# Mutating a minibinder against a Burkholderiaceae GAF domain-containing protein

The target is a GAF domain-containing protein from Burkholderiaceae.

Target sequence, possibly a single domain: MTNDDKPAAGDSQQQAEALQALAGYLERSLDRACSVIMMRHTADVCTVYLGDPESPRAELKQIGAISIPLANEMLASTSSGANLLQIGDQHYRFSRIFGQVDGVAAVVFAAL

Starting binder, the first template: SRDERYREAVEPYRERILEHYLRSRGRRLGEFSEEEARRILREMPVDRILFDLAGELPEIYEEVRRRAQ

Predicted starting complex, target first:
């Protein structure tokens, strides 16, 4: 793997960016003893919340918005159900589940 | 299982699902054999399929959800 795959390279850089974003969200969810909730409101953007997926949306804390390509890369880089991944120097153990919050489709990443 | 019900419910729409997925990757469904296309769909997780449908094809998403109940 040579220099021509440097930061401008396509999928590998996007994968690294997606996993780093997910790791950051998971760290914050561990700090608050809750889940990362990625909601698809529109065709163009996903919003990311921290909270309990069984709670109404008004009780969730929005912590970001991410592009659809980045969200797709998070899904491409993780598995449905149980995950154990090394991201950087850390290992992350979490579940990924599809659900809904107030009728809006959501993917929930819950640290194990 | 719930995943099996969703897999059955999406089957009538598999070509649309695959076309959307492959187009986002710069490919077309016609580039693949039927066996390859079925493998691609089977390797897509159910939650990825539903997430894509909810955003891109919401009418199909609602029908799939109803059928999988």
């Amino acid at each position: 793997m040579t220099n021509d795959d440097k930061p401008a390279a396509g999928d590998s850089q996007q994968q690294a960016e997606a996993l780093q974003a997910l790791a950051g969200y998971l760290e914050r969810s561990l700090d608050r003893a809750c889940s990362v909730i990625m909601m698809r409101h529109t065709a163009d953007v996903c919003t990311v919340y921290l909270g309990d997926p069984e709670s109404p949306r008004a009780e969730l804390k929005q912590i970001g918005a991410i592009s659809i390509p980045l969200a797709n890369e998070m899904l491409a880089s993780t598995s449905s159900g149980a995950n154990l991944l090394q991201i950087g120097d850390q290992h992350y153990r979490f579940s990924r589940i599809f659900g809904q919050v107030d009728g809006v489709a959501a993917v929930v990443f819950a640290a194990l | 299982s719930r995943d099996e019900r969703y897999r059955e419910a999406v089957e009538p729409y598999r070509e649309r699902i695959l076309e959307h997925y492959l187009r986002s990757r710069g490919r077309r469904l016609g580039e693949f054999s039927e066996e390859e296309a079925r493998r691609i769909l089977r390797e897509m997780p159910v939650d990825r399929i539903l997430f894509d449908l909810a955003g891109e094809l919401p009418e199909i998403y609602e029908e799939v959800r109803r059928r999988a109940q």

Nothing here is measured at the bench: all structures and effects on binding are computed predictions.

## 1. F51T and D52E

Both mutations fall in binder helix 4, whose contacts are unknown because the template has no reliable placement on the target. Following F51T and D52E, the target is predicted to be bound worse than by the template. The mutant's placement is also uncertain, and the loss of the ring cannot be separated from the lengthening of the acid.

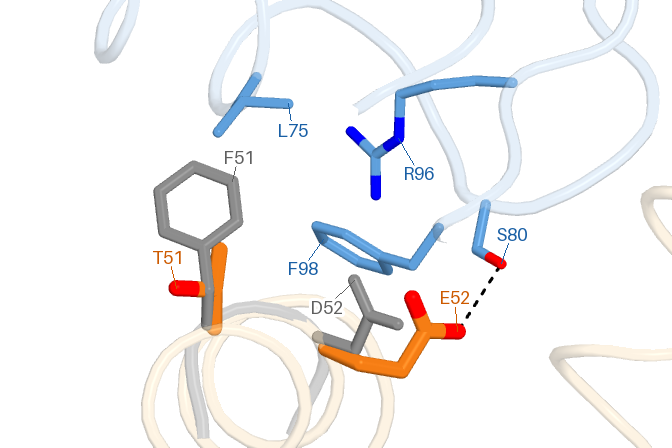
F51T and D52E, with the old binder laid onto the new pose: old side chains gray, new ones orange, and target L75, S80, R96 and F98 blue. Each close-up shows one of several predicted models, with close polar atoms joined by dashes; only those that persist from model to model count as bonds in the text.

## 2. E56Q

Binder E56, in helix 4, has no assignable partners in the template. Introduced into the binder, E56Q compromises the predicted affinity. No dependable pose emerges, but glutamine is about the size of glutamate, which suggests that the negative charge matters.

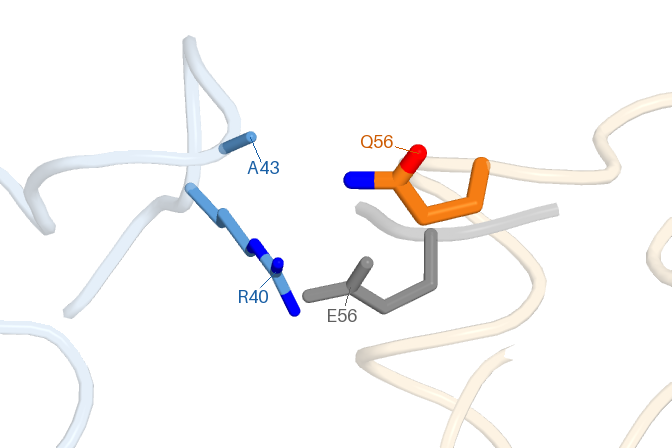
E56Q beside target R40 and A43.

## 3. F51P

Proline replaces binder F51, whose contacts are undefined. Compared with the template, the mutant shows a computed loss of affinity. Its position remains unresolved. Losing the aromatic ring could be responsible, as could proline's tendency to disrupt a helix.

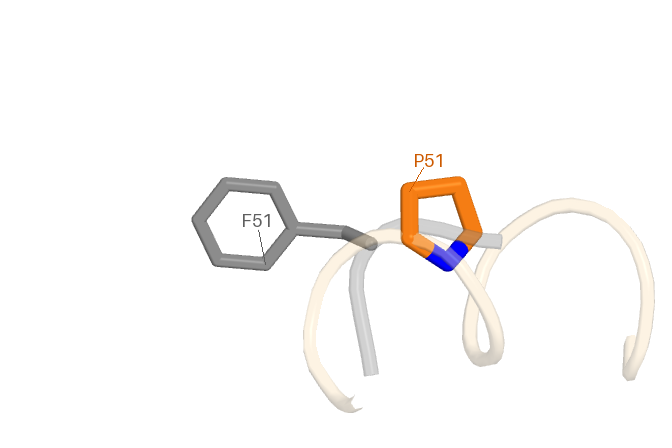
F51P, with the old binder laid onto the new pose and no target residue near enough to draw.

## 4. D47P

Binder D47 lies early in helix 4, with no established partners. The modelled effect of D47P on binding is detrimental. With no trustworthy pose, either the missing carboxylate or the constrained backbone could be the cause.

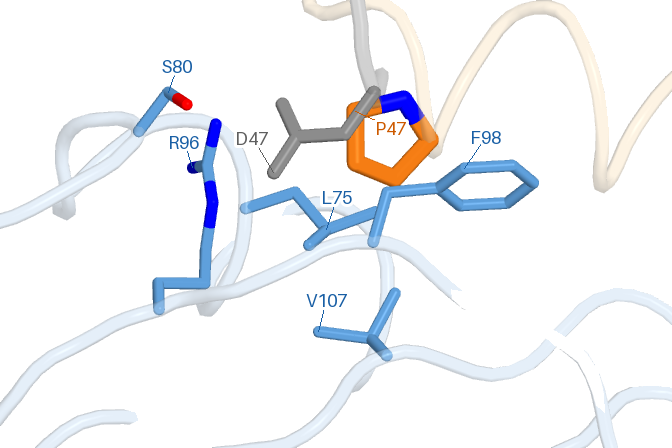
D47P with target L75, S80, R96, F98 and V107.

## 5. D47S

The same aspartate becomes a small, neutral serine. After D47S, the target is expected to be bound less well than by the template. The placement is again uncertain. Serine lacks proline's backbone constraint, so the lost carboxylate is the likelier common cause.

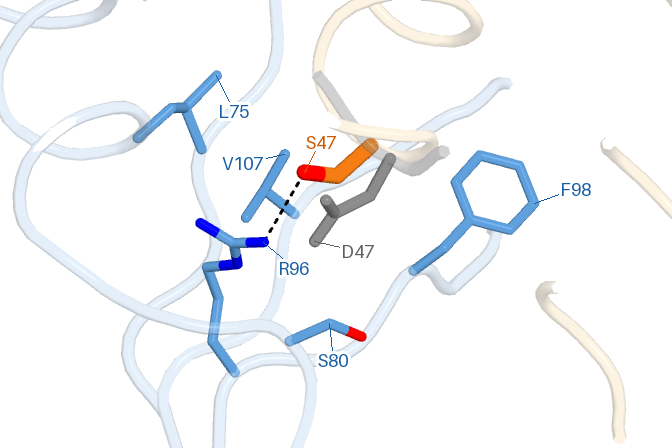
D47S with target L75, S80, R96, F98 and V107.

## 6. Y61K

Binder Y61, in helix 5 and without defined contacts, trades its ring for a flexible, positively charged chain. Y61K leaves the predicted affinity roughly conserved. K61 finds no consistent partner on the target, and the contacts do not explain the tolerance. The template keeps Y61.

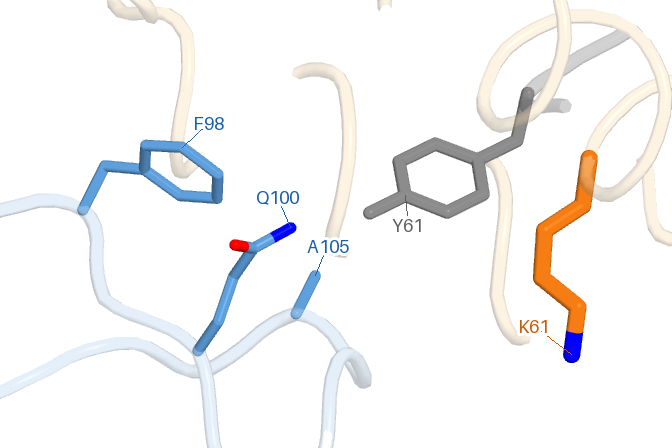
Y61K near target F98, Q100 and A105.

## 7. R48S

Serine replaces binder R48, a helix 4 residue whose partners are unknown. Relative to the template, the binder carrying R48S shows a predicted gain in affinity. The complex now has a credible pose, with S48 just brushing target N72 and L75. Removing a long, positive side chain may let helix 4 settle against a surface that carries arginines of its own. This mutant becomes the template.

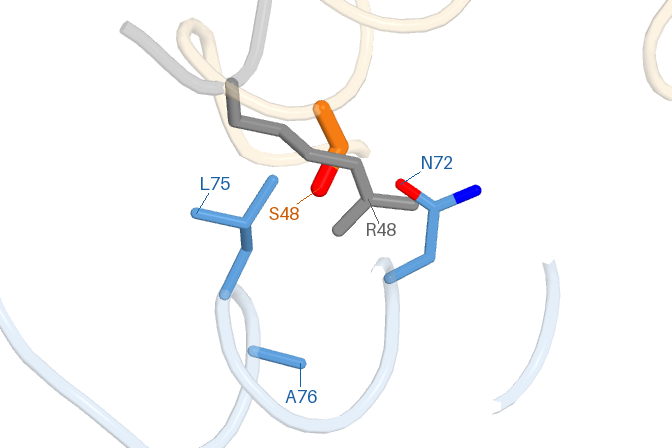
R48S facing target N72, L75 and A76.

## 8. D47F

In the new template, binder D47 forms a salt bridge with target R96 and rests against target F98. The computed effect of D47F on binding is strongly detrimental. The pose loses its definition, presumably because a bulky, uncharged ring cannot replace the ion pair.

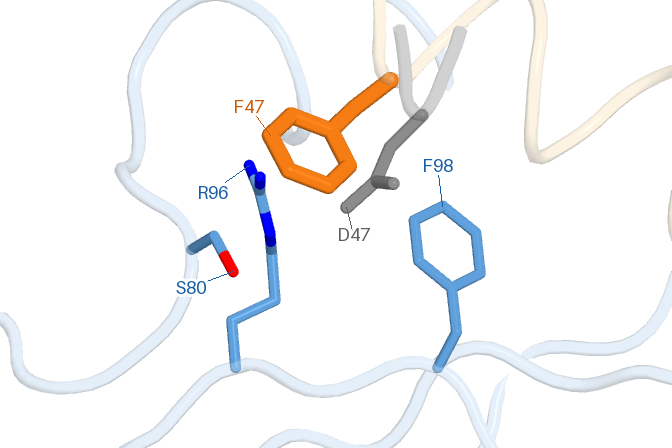
D47F beside target S80, R96 and F98.

## 9. D52Q and Y61V

Binder D52 makes a salt bridge with target R40 and a hydrogen bond to N72. Binder Y61 lies against target F98 and A105 and hydrogen-bonds to Q100. Following D52Q and Y61V, the target is predicted to be bound far worse than by the template. The mutant cannot be placed reliably. Valine lacks tyrosine's reach and hydroxyl, and glutamine lacks aspartate's charge, but neither mutation can be singled out.

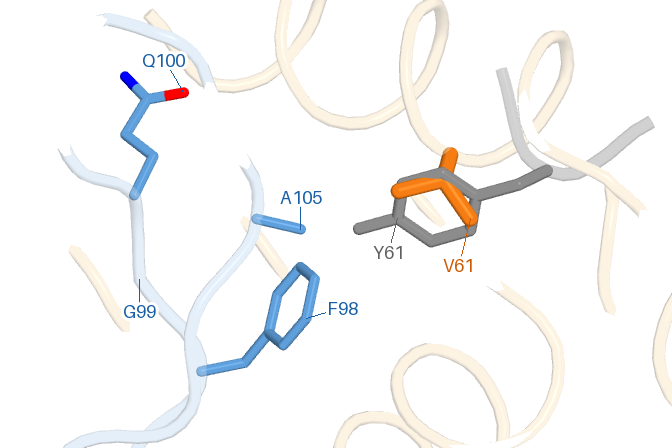
Y61V with target F98, G99, Q100 and A105.

## 10. R2F and F51Y

Binder R2, in helix 1, only grazes target F98. Binder F51 nestles among target M38, R40, C46, L75, F98 and V107, with a backbone hydrogen bond to R40. Introduced together, R2F and F51Y lower the modelled affinity. The pose becomes uncertain, and this mutant alone cannot show which mutation is responsible.

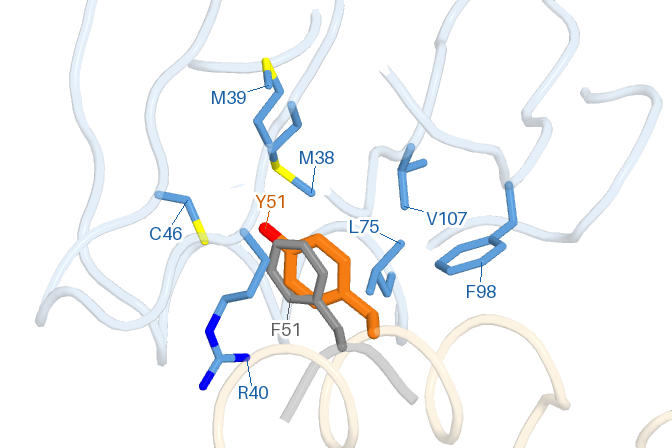
F51Y among target M38, R40, C46, L75, F98 and V107.

## 11. D47Q

Glutamine replaces binder D47, the partner of target R96 and F98. In comparison to the template, the mutant shows a large predicted loss of affinity. No clear binding mode remains. A polar amide is apparently no substitute for a negative charge next to the arginine.

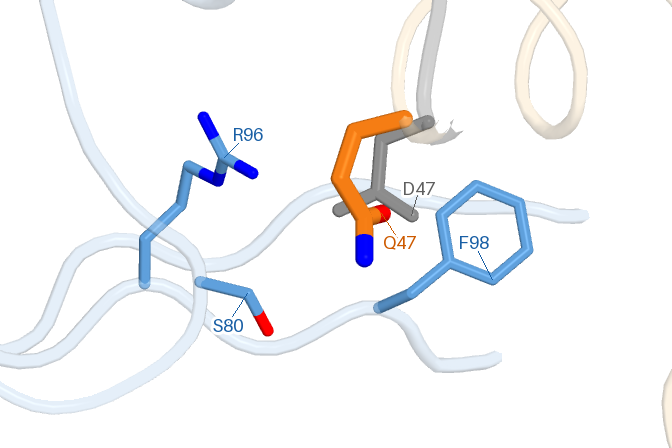
D47Q near target S80, R96 and F98.

## 12. F51Y

Here the only change is a hydroxyl added to binder F51, which occupies the largely nonpolar patch around target M38, C46 and V107. The predicted effect of F51Y on binding is unfavorable. The new contacts cannot be resolved, but the hydroxyl may crowd the site or be costly to bury. This mutation is enough to cause a setback without R2F.

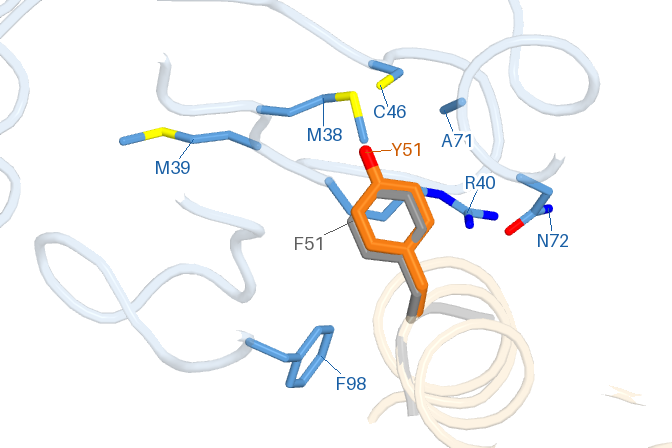
F51Y with target M38, R40, C46, A71, N72 and F98.

## 13. D47S

Serine returns at binder position 47, this time in the R48S template, where the aspartate pairs with target R96 and touches F98. Following D47S, the target is expected to be bound far more weakly than by the template. The placement becomes unreliable. Proline, serine, phenylalanine and glutamine differ widely in shape yet all fare worse here, pointing to a need for the charge.

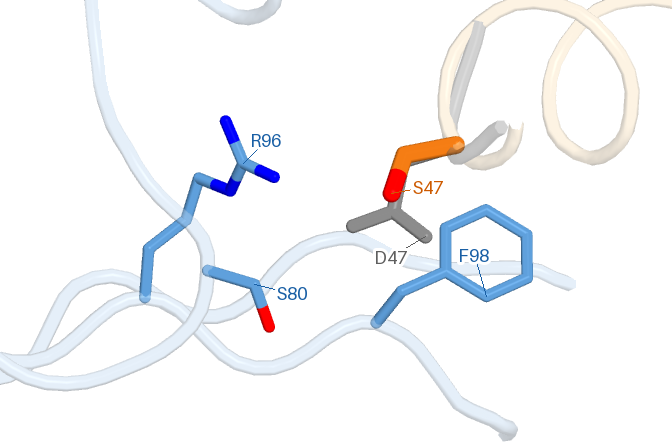
D47S, with the mutant laid onto the template's pose, near target S80, R96 and F98.

## 14. D52T

Threonine replaces binder D52, which has a salt bridge to target R40 and a hydrogen bond to N72. Introduced into the binder, D52T improves the predicted affinity. T52 makes only glancing contact with target R40, the pose shifts, and binder Y21 comes to rest against target N72. The new seating may outweigh the lost polar contacts. D52T is carried forward.

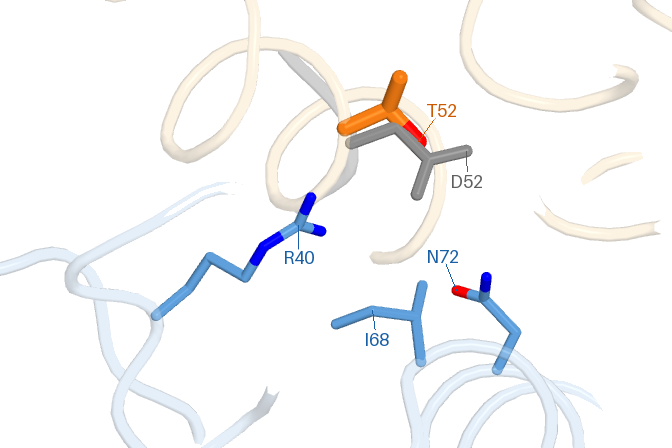
D52T beside target R40, I68 and N72.

## 15. P45S

Binder P45, in the loop before helix 4, leans on target A76. Compared with the template, the binder carrying P45S shows a computed gain in affinity. S45 only skims target R96, but binder S24 gains a hydrogen bond to target N72, and binder F51 extends its packing to target A71 and N72. Binder D47 loses a contact with target L75. A more flexible loop may let the neighboring helices fit more closely. P45S joins the template.

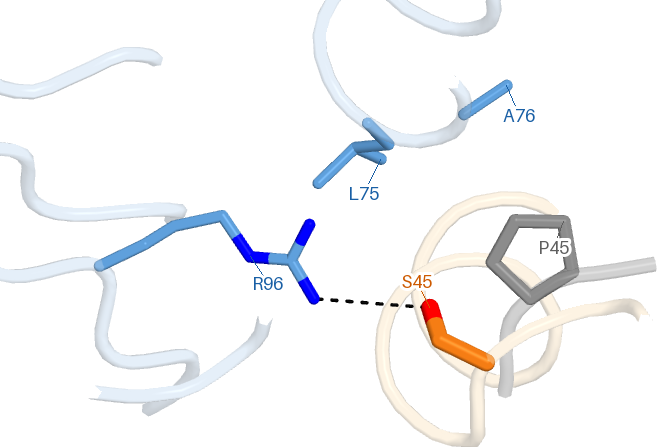
P45S with target L75, A76 and R96.

## 16. L41F and R67E

Neither binder L41, in helix 3, nor R67, in helix 5, has a persistent contact with the target. The modelled effect of L41F and R67E on binding is favorable. The new residues also lack steady partners, so contacts do not explain the result. Internal packing or overall charge may contribute, and neither mutation can take the credit alone. Both are kept.

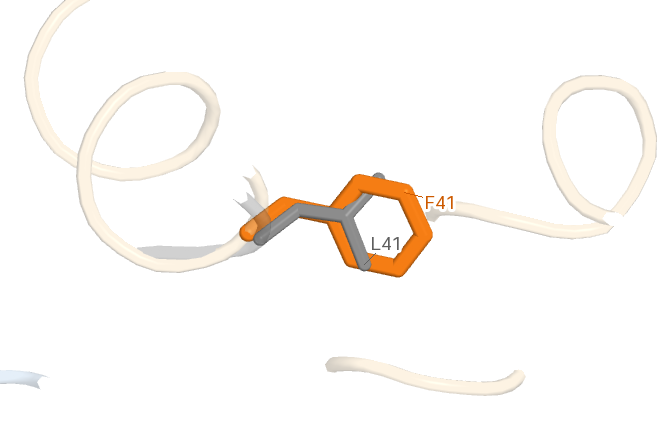
L41F, with no target residue close enough to draw.

## The final design and what the target wants

The best design carries L41F, P45S, R48S, D52T and R67E. It is predicted to bind far better than the starting binder, through a confidently modelled interface.

Final sequence: SRDERYREAVEPYRERILEHYLRSRGRRLGEFSEEEARRIFREMSVDSILFTLAGELPEIYEEVRREAQ

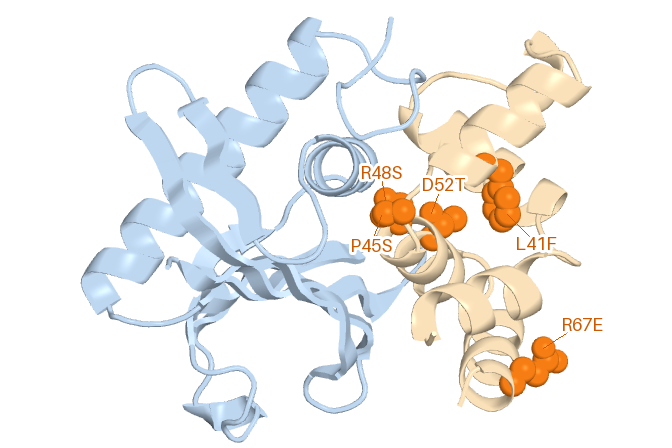
The whole final complex, with the target pale blue, the binder pale orange and side chains that differ from the start as orange spheres.

The predictions favor an interface centered on binder helix 4. Position 51 suits phenylalanine, which fits between the target's strands (M38, R40, C46, F98, V107) and helix (A71, N72, L75). Position 47 suits aspartate, paired with target R96, and position 56 suits glutamate, paired with target R40. Alongside them, binder L50 covers target F98, and binder G55 makes a backbone-to-backbone hydrogen bond with target A43.

On one flank, binder Y61 meets target F98, Q100 and A105, and binder R65 lies against target Q100, although the need for Y61 is unproven. On the other, binder Y21 and S24 engage target N72, while binder R25 touches target A9 and pairs with E73. These helix 2 positions are untested by mutation.

The predictions also favor small, neutral, polar residues around the anchors: serine at binder positions 45 and 48, and threonine at 52. They disfavor removing the charge at 47 or 56, and replacing F51 with proline or even with tyrosine.